The target is a DUF4189 domain-containing protein from Rhodospirillales, or possibly one domain of it. Its site is a largely hydrophobic helix face, bordered by strands and loops, and the binder is an antibody Fv.

Target: MKWFLGPLLALQVAQSDGLTPAVTLSQEAWAGYQFYLLSMGSGTGTFAVSPDGRGWGFSYCATGNCGGDNRELALAKCKERAQFDCIVFALNDRVQVQYSVQ

Starting design: VH: QVQLVQSGAEVKKPGSSVKVSCKASGGTFNNLLIGWVRQAPGQGLEWVGSVLIFYGAPNYARKFQGRVTITADKSSNIAYMELTSLRFEDTAVYYCARVRMLFSSNIFESFYLILDVWGQGTTVTVSS VL: QSALTQPPSASGSPGQSVTISCTGTYNDIGGGDFVSWYQQHAGKVPKLMIFEVSKRPSGVPDRFSGSKSGNTASLTVSGLQAEDEADYYCSSNKNGEIGIVFGGGTKLTVL

Folding the sequences together gives this model.
């Protein structure tokens, strides 16, 4: 909850652009993303993370011809693991959020 | 078959930097994860870090964080490892290797790394 | 520094079996972690001999075998040959980051 507006608060407002959330990935989540990229290859997939960057989940189709919804599955697996609602981190190999790695 | 060829030996002074290259060739183009391992004279193997070449996505062992920078040139399939503020104890052979990631879906759901293809090594000597 | 402990040396005569141990903690070995073994001849590059505790890459003779029990992984070299003289390193994953922890190495001498 913001209570004051000052010079540093203008910087805080710039942190949230509303379209690209910021996330700090744990080393475990970062390892998961690298495994996802290696395994998916040129196929399709979704990698999801919890807002705190510690929970993760993915679903991919290396052939590009699999049943199911990778986005829905990745978000569900991430939520199951994290016990929080998750956000899409990447669609295929395209990262959707600003991030850093601890 | 993936083959890894490293740059030549280096002699450096304390406080300077070294940049070692590792060119990957052969095999199928796609996501290569290249790891760096060093071995001081008469000593064992030590993990330094890795890079996913196609994405330029690095990882660093905690011991080296702040002193090592691992990068890649996707177009030439070259990984680089740069180590700064060199000390005598950085004298070692530096190996690159192809990393295979293994995922266990057991109770730990852990990622394991194996090094199945090795470069020939680059000797870095730090002396005054 | 290594979290995995290996004896610094081991020896055997041709035809015998030698077992090299690699001891860690529950978080290194005992809790279902994978263990790999690397062979390094003097002046040469390391070679992967065993992965996933007991699996052999193509081209590695079946006289090399791996196992684990509790917090200790073991590499057994049966039918020992002169060419088996080398340094042997075990490895497992680092906890809390992406990386490898190596054992200190064991120099195997063939008598």
């Amino acid at each position: 909850m913001k209570w004051f507006l000052g010079p540093l608060l203008a910087l805080q407002v710039a942190q949230s652009d509303g379209l690209t959330p910021a996330v700090t990935l744990s080393q475990e989540a970062w390892a998961g993303y690298q495994f996802y990229l290696l395994s998916m290859g040129s196929g399709t997939g979704t990698f999801a993370v919890s807002p705190d960057g510690r929970g993760w989940g993915f679903s991919y189709c290396a052939t590009g011809n699999c049943g199911g919804d990778n986005r829905e599955l990745a978000l569900a697996k991430c939520k199951e693991r994290a016990q929080f609602d998750c956000i899409v981190f990447a669609l295929n190999d395209r990262v959707q959020v600003q991030y850093s790695v601890q | 078959q993936v083959q890894l060829v490293q740059s030549g030996a280096e002699v450096k002074k304390p406080g300077s930097s070294v940049k070692v290259s590792c060119k990957a060739s052969g095999g199928t183009f796609n996501n290569l994860l290249i790891g760096w391992v060093r071995q001081a004279p008469g000593q064992g193997l030590e993990w330094v870090g890795s890079v996913l070449i196609f994405y330029g996505a690095p990882n660093y062992a905690r011991k080296f964080q702040g002193r090592v920078t691992i990068t890649a040139d996707k177009s030439s399939n070259i990984a680089y490892m740069e180590l700064t503020s060199l000390r005598f104890e950085d004298t070692a052979v530096y190996y690159c290797a192809r990393v295979r990631m293994l995922f266990s879906s057991n109770i730990f759901e852990s990622f394991y790394l194996i090094l199945d293809v090795w470069g020939q090594g680059t000797t870095v000597t730090v002396s005054s | 520094q290594s979290a995995l402990t290996q004896p610094p040396s081991a020896s055997g005569s041709p035809g015998q079996s030698v077992t090299i141990s690699c001891t860690g903690t529950y978080n290194d070995i005992g809790g279902g972690d994978f263990v790999s073994w690397y062979q390094q001849h003097a002046g040469k590059v390391p070679k992967l001999m065993i992965f996933e505790v007991s699996k052999r890459p193509s081209g590695v003779p079946d006289r090399f075998s791996g196992s684990k029990s509790g917090n200790t992984a073991s590499l057994t070299v049966s039918g020992l040959q002169a060419e088996d003289e080398a340094d042997y390193y075990c490895s497992s994953n680092k906890n809390g980051e992406i990386g490898i922890v190596f054992g200190g190495g064991t120099k195997l001498t063939v008598l």

Residues are numbered sequentially along each chain, and those without a VH or VL label belong to the target. All structures and outcomes here are computed, and none comes from an assay. Each mutant is compared with the baseline, the best design so far.

## Mutant 1

What do VH F103K, VH E109A and VL G96Q do?

Prediction: A large loss, with no reliable pose. In the baseline, VH Phe103 packs against Phe35 and Trp56, VH Glu109 forms a salt bridge with Arg81, and VL Gly96 grazes Gln27 and Glu28. Swapping a ring for a positive charge while removing the acid may disfavor this patch.

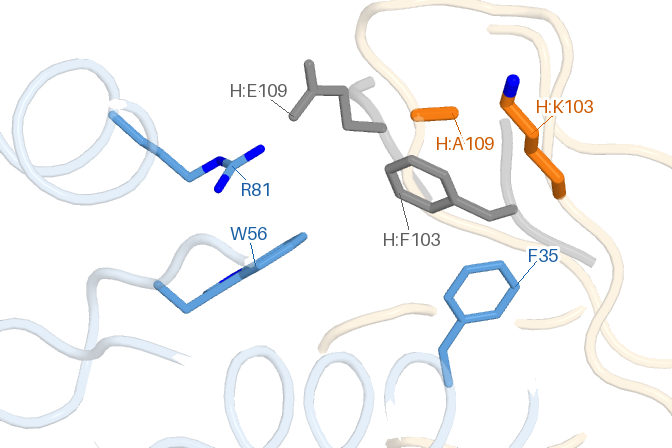
VH F103K and E109A overlaid near Phe35, Trp56 and Arg81, with old side chains gray, new ones orange and target residues blue. Only one of the repeated predictions is pictured each time, with dashes for its possible hydrogen bonds; the text counts only contacts that most of the models share.

## Mutant 2

How does VH Y55A fare with VH F111W?

Prediction: The modelled interface deteriorates sharply, leaving the pose uncertain. Alanine cannot reproduce VH Tyr55's packing on Leu37 and hydrogen bond to Asp93. Tryptophan may crowd the space VH Phe111 fills against Ala31, Gly32, Phe35 and Trp56.

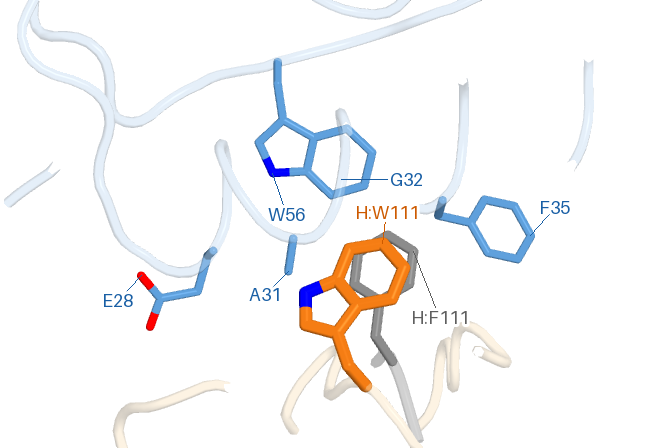
VH F111W beside Ala31, Gly32, Phe35 and Trp56.

## Mutant 3

What follows from VH Y55T and VL I98N?

Prediction: Predicted binding is greatly reduced, and no dependable pose emerges. Threonine keeps a hydroxyl but probably cannot reach Asp93, while asparagine puts a polar amide where VL Ile98 meets Ala31.

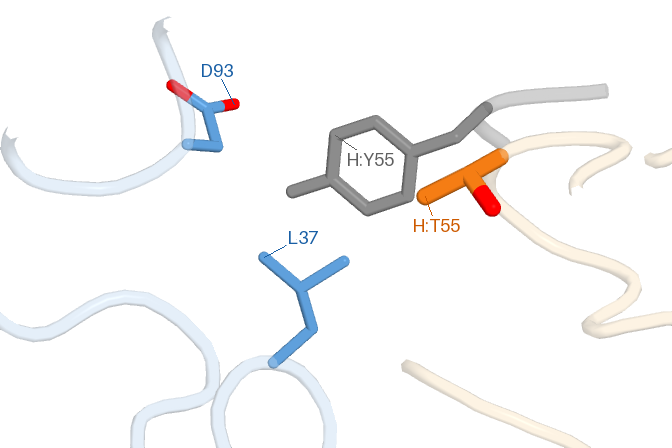
VH Y55T beside Leu37 and Asp93.

## Mutant 4

What about VH N30T, L52H and A57W?

Prediction: The trio is expected to hurt badly, and its placement is unresolved. VH Asn30 has no stable contact to lose. Histidine may suit Leu37 and Leu38 less than VH Leu52 does, and tryptophan may be too bulky where VH Ala57 meets Trp30.

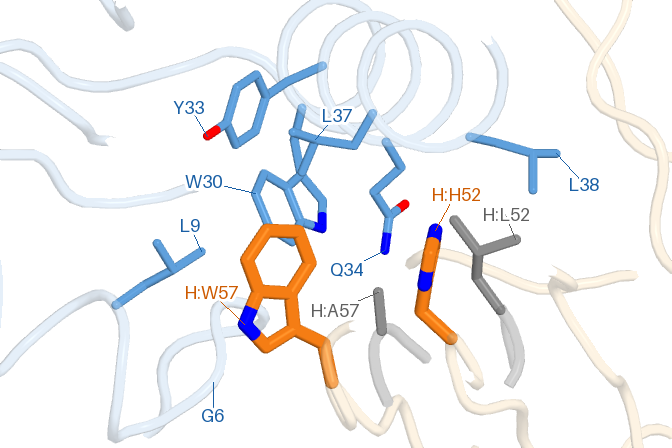
VH A57W and L52H near Trp30, Leu37 and Leu38.

## Mutant 5

What happens with VH F111G and VL I98T?

Prediction: A large loss, without a trustworthy pose. Glycine removes the ring lying across Ala31, Gly32, Phe35 and Trp56, and threonine offers Ala31 less nonpolar surface. Together they probably leave the helix poorly covered.

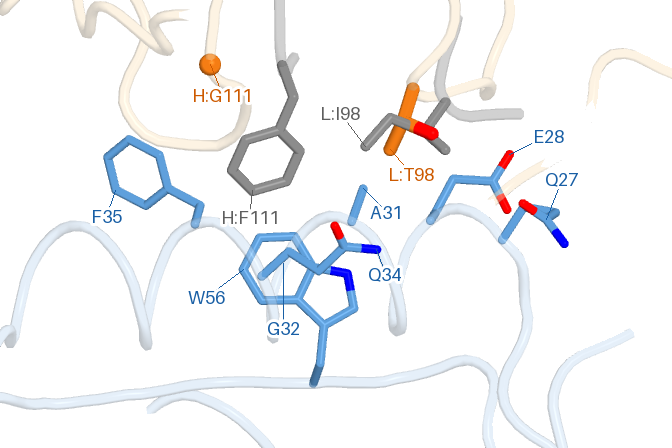
VH F111G and VL I98T overlaid near Ala31, Phe35 and Trp56.

## Mutant 6

How do VH M101F and VL I29V compare?

Prediction: Predicted binding falls steeply, and the pose is in doubt. Flexible VH Met101 fits among Ala31, Gln34, Phe35 and Leu38, where a broad aromatic ring may not. VL Ile29 lacks stable target contacts, though an indirect effect remains possible.

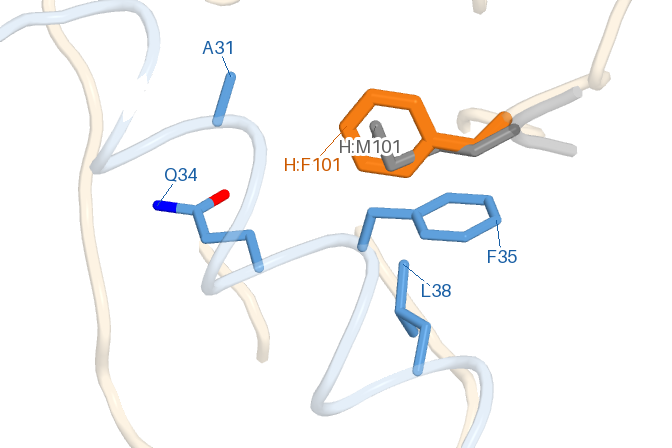
VH M101F among Ala31, Gln34, Phe35 and Leu38.

## Mutant 7

What if VH Y55N accompanies VH F111W?

Prediction: The modelled interface deteriorates severely, with no settled pose. Asparagine can hydrogen-bond but lacks tyrosine's reach toward Asp93 and its ring against Leu37. As in mutant 2, tryptophan's own effect cannot be separated.

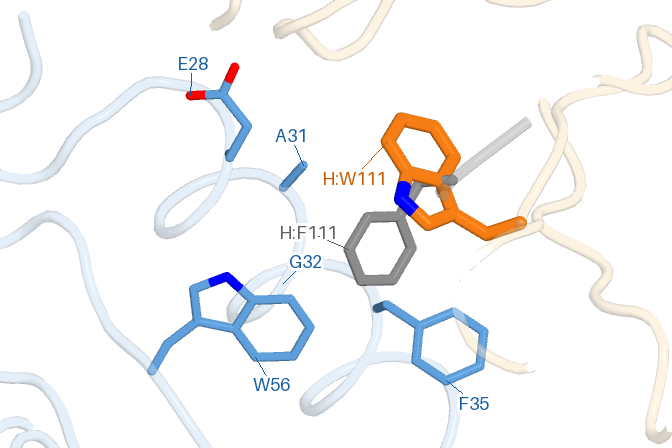
VH F111W overlaid near Ala31, Gly32, Phe35 and Trp56.

## Mutant 8

What comes of VH L33V, VH F103L and VL G96R?

Prediction: A large loss, with uncertain placement. The VH substitutions stay hydrophobic but shrink side chains touching Leu38 (position 33) and Phe35 and Trp56 (position 103). Replacing VL Gly96 near Glu28 could also strain its loop.

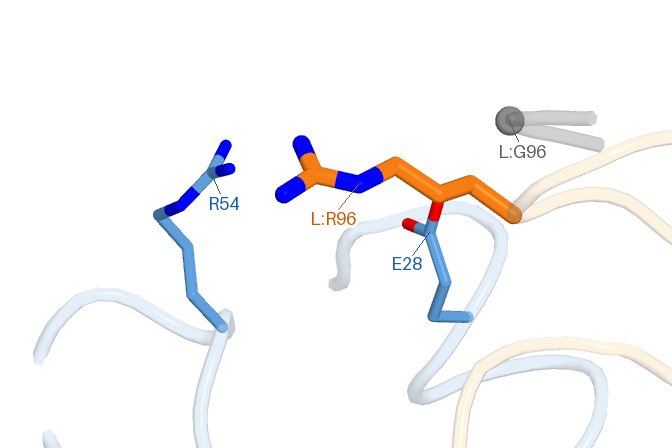
VL G96R overlaid near Glu28 and Arg54.

## Mutant 9

What is the effect of VH L33N and A57S?

Prediction: The pair is expected to hurt greatly, and yields no credible pose. Both substitutions put polar groups at nonpolar contacts, with Leu38 and Trp30 respectively, where shedding water is probably costly.

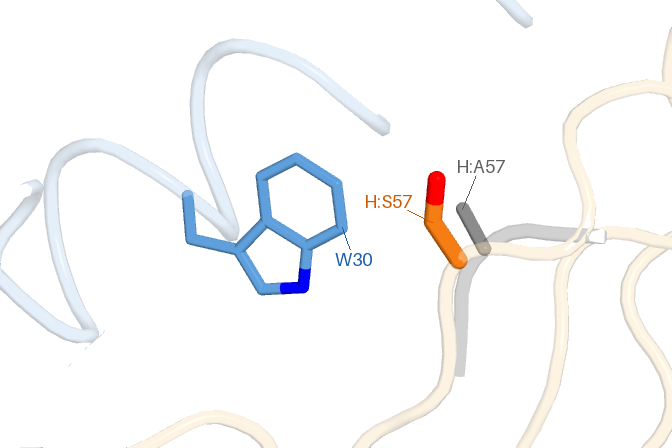
VH A57S overlaid beside Trp30.

## Mutant 10

Where do VH A57I and VL N95K lead?

Prediction: A large gain, making this the baseline. VH Ile57 keeps alanine's contact with Trp30 and also reaches Gln34. This outweighs, or at least survives, losing the VH Pro58 backbone hydrogen bond to Trp30 and VL Glu97's contact with Gln27. VL position 95 has no stable contact before or after, so better packing by isoleucine is the likelier cause, though it is not isolated.

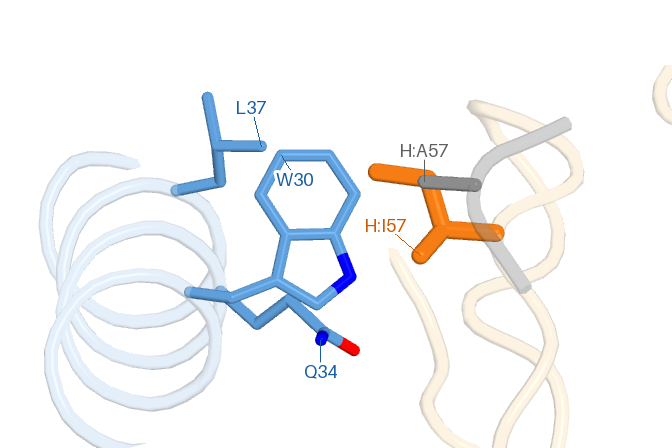
VH A57I beside Trp30, Gln34 and Leu37.

## Mutant 11

How do VH N30R, M101P and N106D fare?

Prediction: The modelled interface improves, and all three substitutions join the baseline. Two previously unengaged positions make contact: VH Arg30 packs against Gly41 and Ser42 and forms a salt bridge with Asp93, while VH Asp106 makes a backbone hydrogen bond to Arg81. VH Pro101 keeps Phe35 and Leu38 but gives up Ala31.

VH Asn31 now touches Gly41, and VH Ser104 and Leu113 meet Phe35, while VH Phe103 loses its aromatic packing. Proline may reshape the loop as the charges secure the site's edges, but no single substitution can be credited.

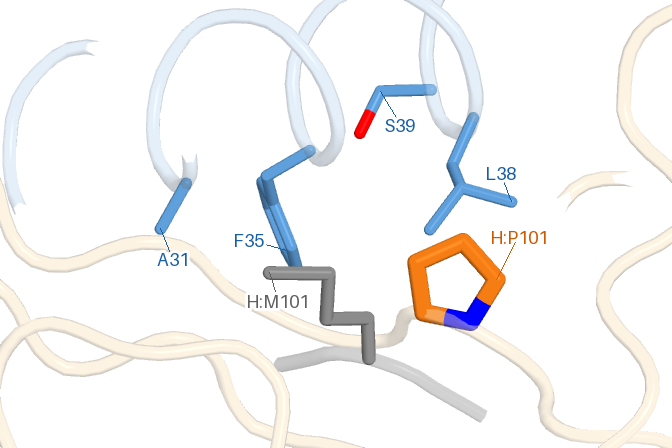
VH M101P near Ala31, Phe35 and Leu38.

## Mutant 12

What do VH Y55F and S105T do?

Prediction: Predicted binding is reduced. Phenylalanine preserves the packing on Leu37 and Asp93 but cannot hydrogen-bond to Asp93, suggesting that the hydroxyl matters. VH position 105 stays out of contact, although neighboring VH Ser104 loses Phe35.

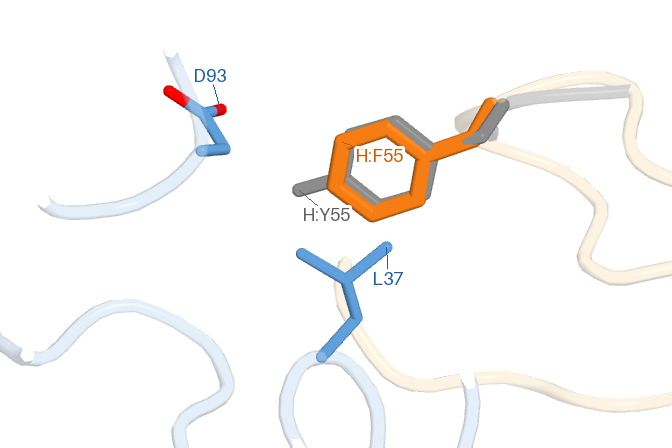
VH Y55F beside Leu37 and Asp93.

## Mutant 13

What follows from VH T28N, F108P and L113Y?

Prediction: A large loss. VH position 28 remains unengaged, VH Pro108 gains a contact with Trp56, and VH Tyr113 meets Phe35 as leucine does. However, the pose shifts and VH Asn31 loses Gly41, perhaps because the larger tyrosine displaces the binder.

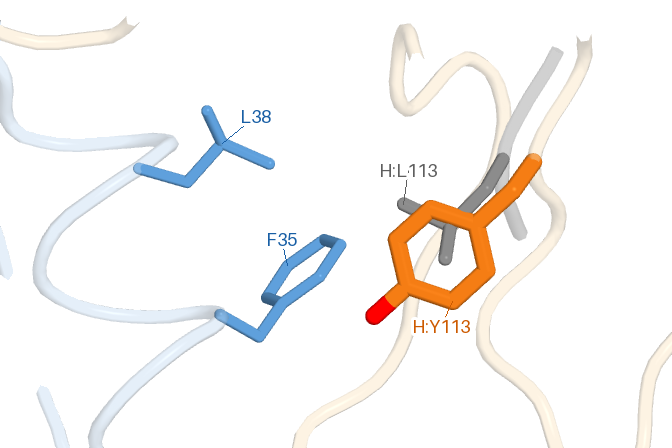
VH L113Y beside Phe35 and Leu38.

## Mutant 14

And VH T28N and F108P with VH F103T?

Prediction: Predicted binding is essentially unchanged, so the baseline stays. VH Asn28 hydrogen-bonds to Ser42 and VH Pro108 packs on Trp56, but VH Ser104 loses Phe35. VH position 103 trades a glancing contact with Phe35 for equally faint ones with Ser39 and Tyr60, so its ring now appears dispensable. The comparison casts suspicion on VH L113Y in mutant 13.

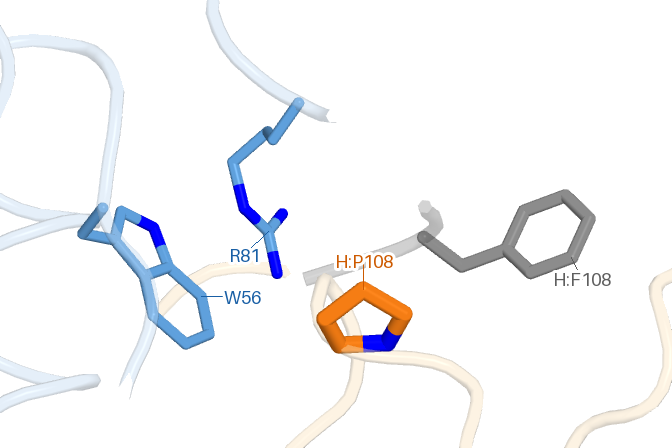
VH F108P near Trp56 and Arg81, with the baseline overlaid.

## Mutant 15

What about VH L102G, VH L113Y and VL I98V?

Prediction: The set is expected to hurt. Glycine drops a faint contact with Phe35, tyrosine still packs there, and the shorter valine keeps Ala31 but loses Gln34. The pose shifts, bringing VH Leu33 and Ser50 to Gln34 and VH Ile57 to Tyr33. These contacts apparently fail to offset those lost by VH Asn31, Asn59 and Ser104.

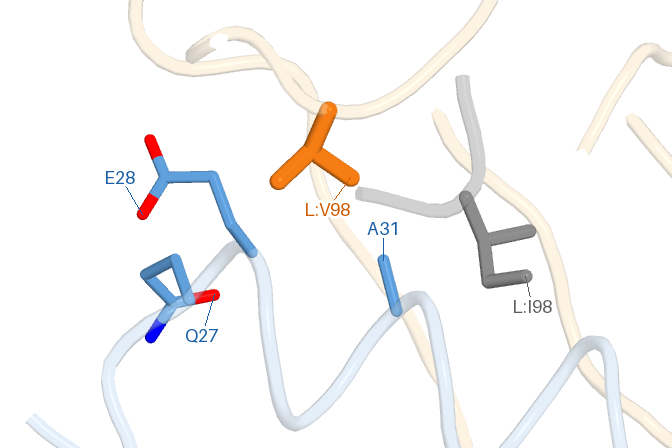
VL I98V near Gln27, Glu28 and Ala31, with the baseline overlaid.

## Mutant 16

How do VH I57T and S104T compare?

Prediction: The modelled interface deteriorates. VH Thr57 retains its packing and adds a hydrogen bond to Gln34, while VH Thr104 reaches Phe58 as well as Phe35. Yet VH Asn59's hydrogen bond and VL Ile98's packing with Gln34 disappear, so the new bond may merely replace an existing one.

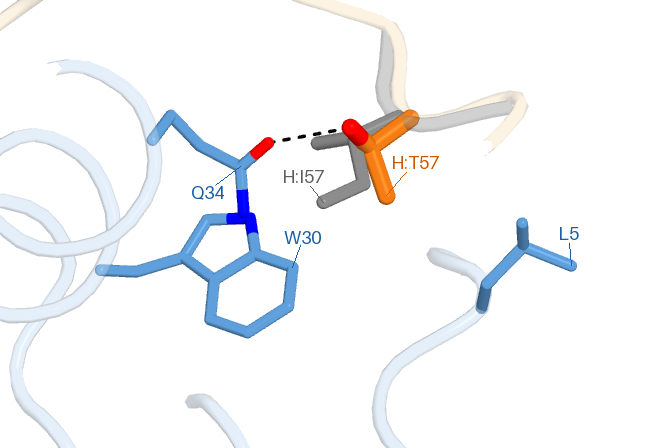
VH I57T beside Trp30 and Gln34, with the baseline overlaid.

## Mutant 17

What happens with VH N31S, E109G and L113Y?

Prediction: A loss. Serine exchanges asparagine's packing on Leu38 and Gly41 for a hydrogen bond to the Leu38 backbone. VH position 109 makes only faint contacts before and after, and tyrosine still meets Phe35. Reduced packing may contribute, but the contacts do not single out a cause.

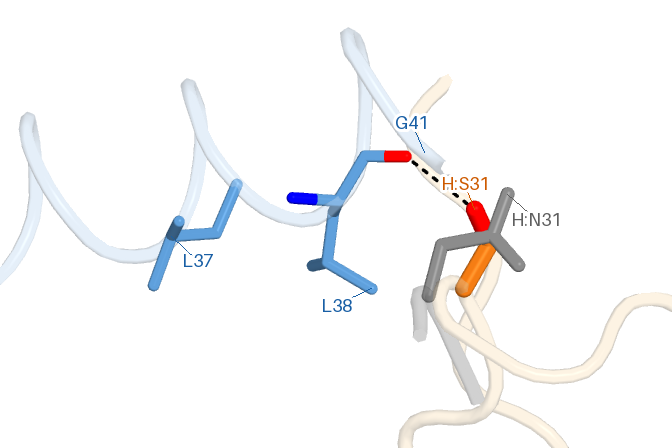
VH N31S near Leu37, Leu38 and Gly41.

## What this target wants

The best design is mutant 11, carrying VH N30R, A57I, M101P and N106D with VL N95K. It shows a large predicted gain over the start and a confidently modelled interface.

Final design: VH: QVQLVQSGAEVKKPGSSVKVSCKASGGTFRNLLIGWVRQAPGQGLEWVGSVLIFYGIPNYARKFQGRVTITADKSSNIAYMELTSLRFEDTAVYYCARVRPLFSSDIFESFYLILDVWGQGTTVTVSS VL: QSALTQPPSASGSPGQSVTISCTGTYNDIGGGDFVSWYQQHAGKVPKLMIFEVSKRPSGVPDRFSGSKSGNTASLTVSGLQAEDEADYYCSSNKKGEIGIVFGGGTKLTVL

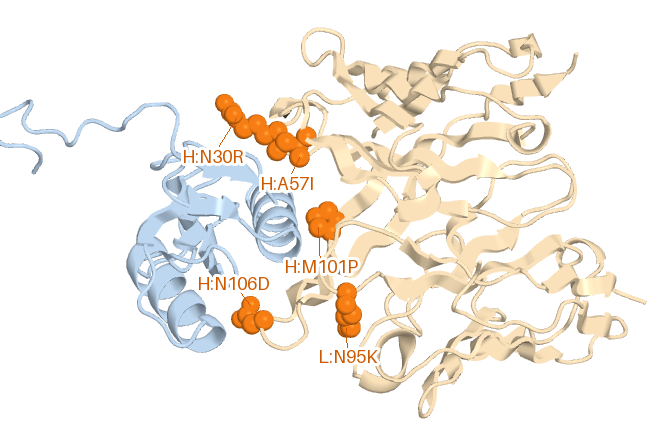
The final complex, with the target pale blue, the binder pale orange and substituted side chains as orange spheres.

The predictions favor closely fitted nonpolar side chains along the helix: VH Ile57 at Trp30, VH Leu33 and Leu52 at Leu38, VH Pro101, Phe111 and Leu113 around Phe35, and VL Ile98 at Ala31. They also favor polar partners around that core: VH Arg30 and Tyr55 for Asp93, VH Asn31 near Gly41, VH Asn59 for Gln34, and VH Asp106 for its backbone bond with Arg81.

They disfavor making the nonpolar contacts polar, removing VH Tyr55's hydroxyl, resizing VH Phe111, and placing large aromatics at VH positions 57, 101 or 113. Because every mutant combines substitutions, these preferences remain inferences.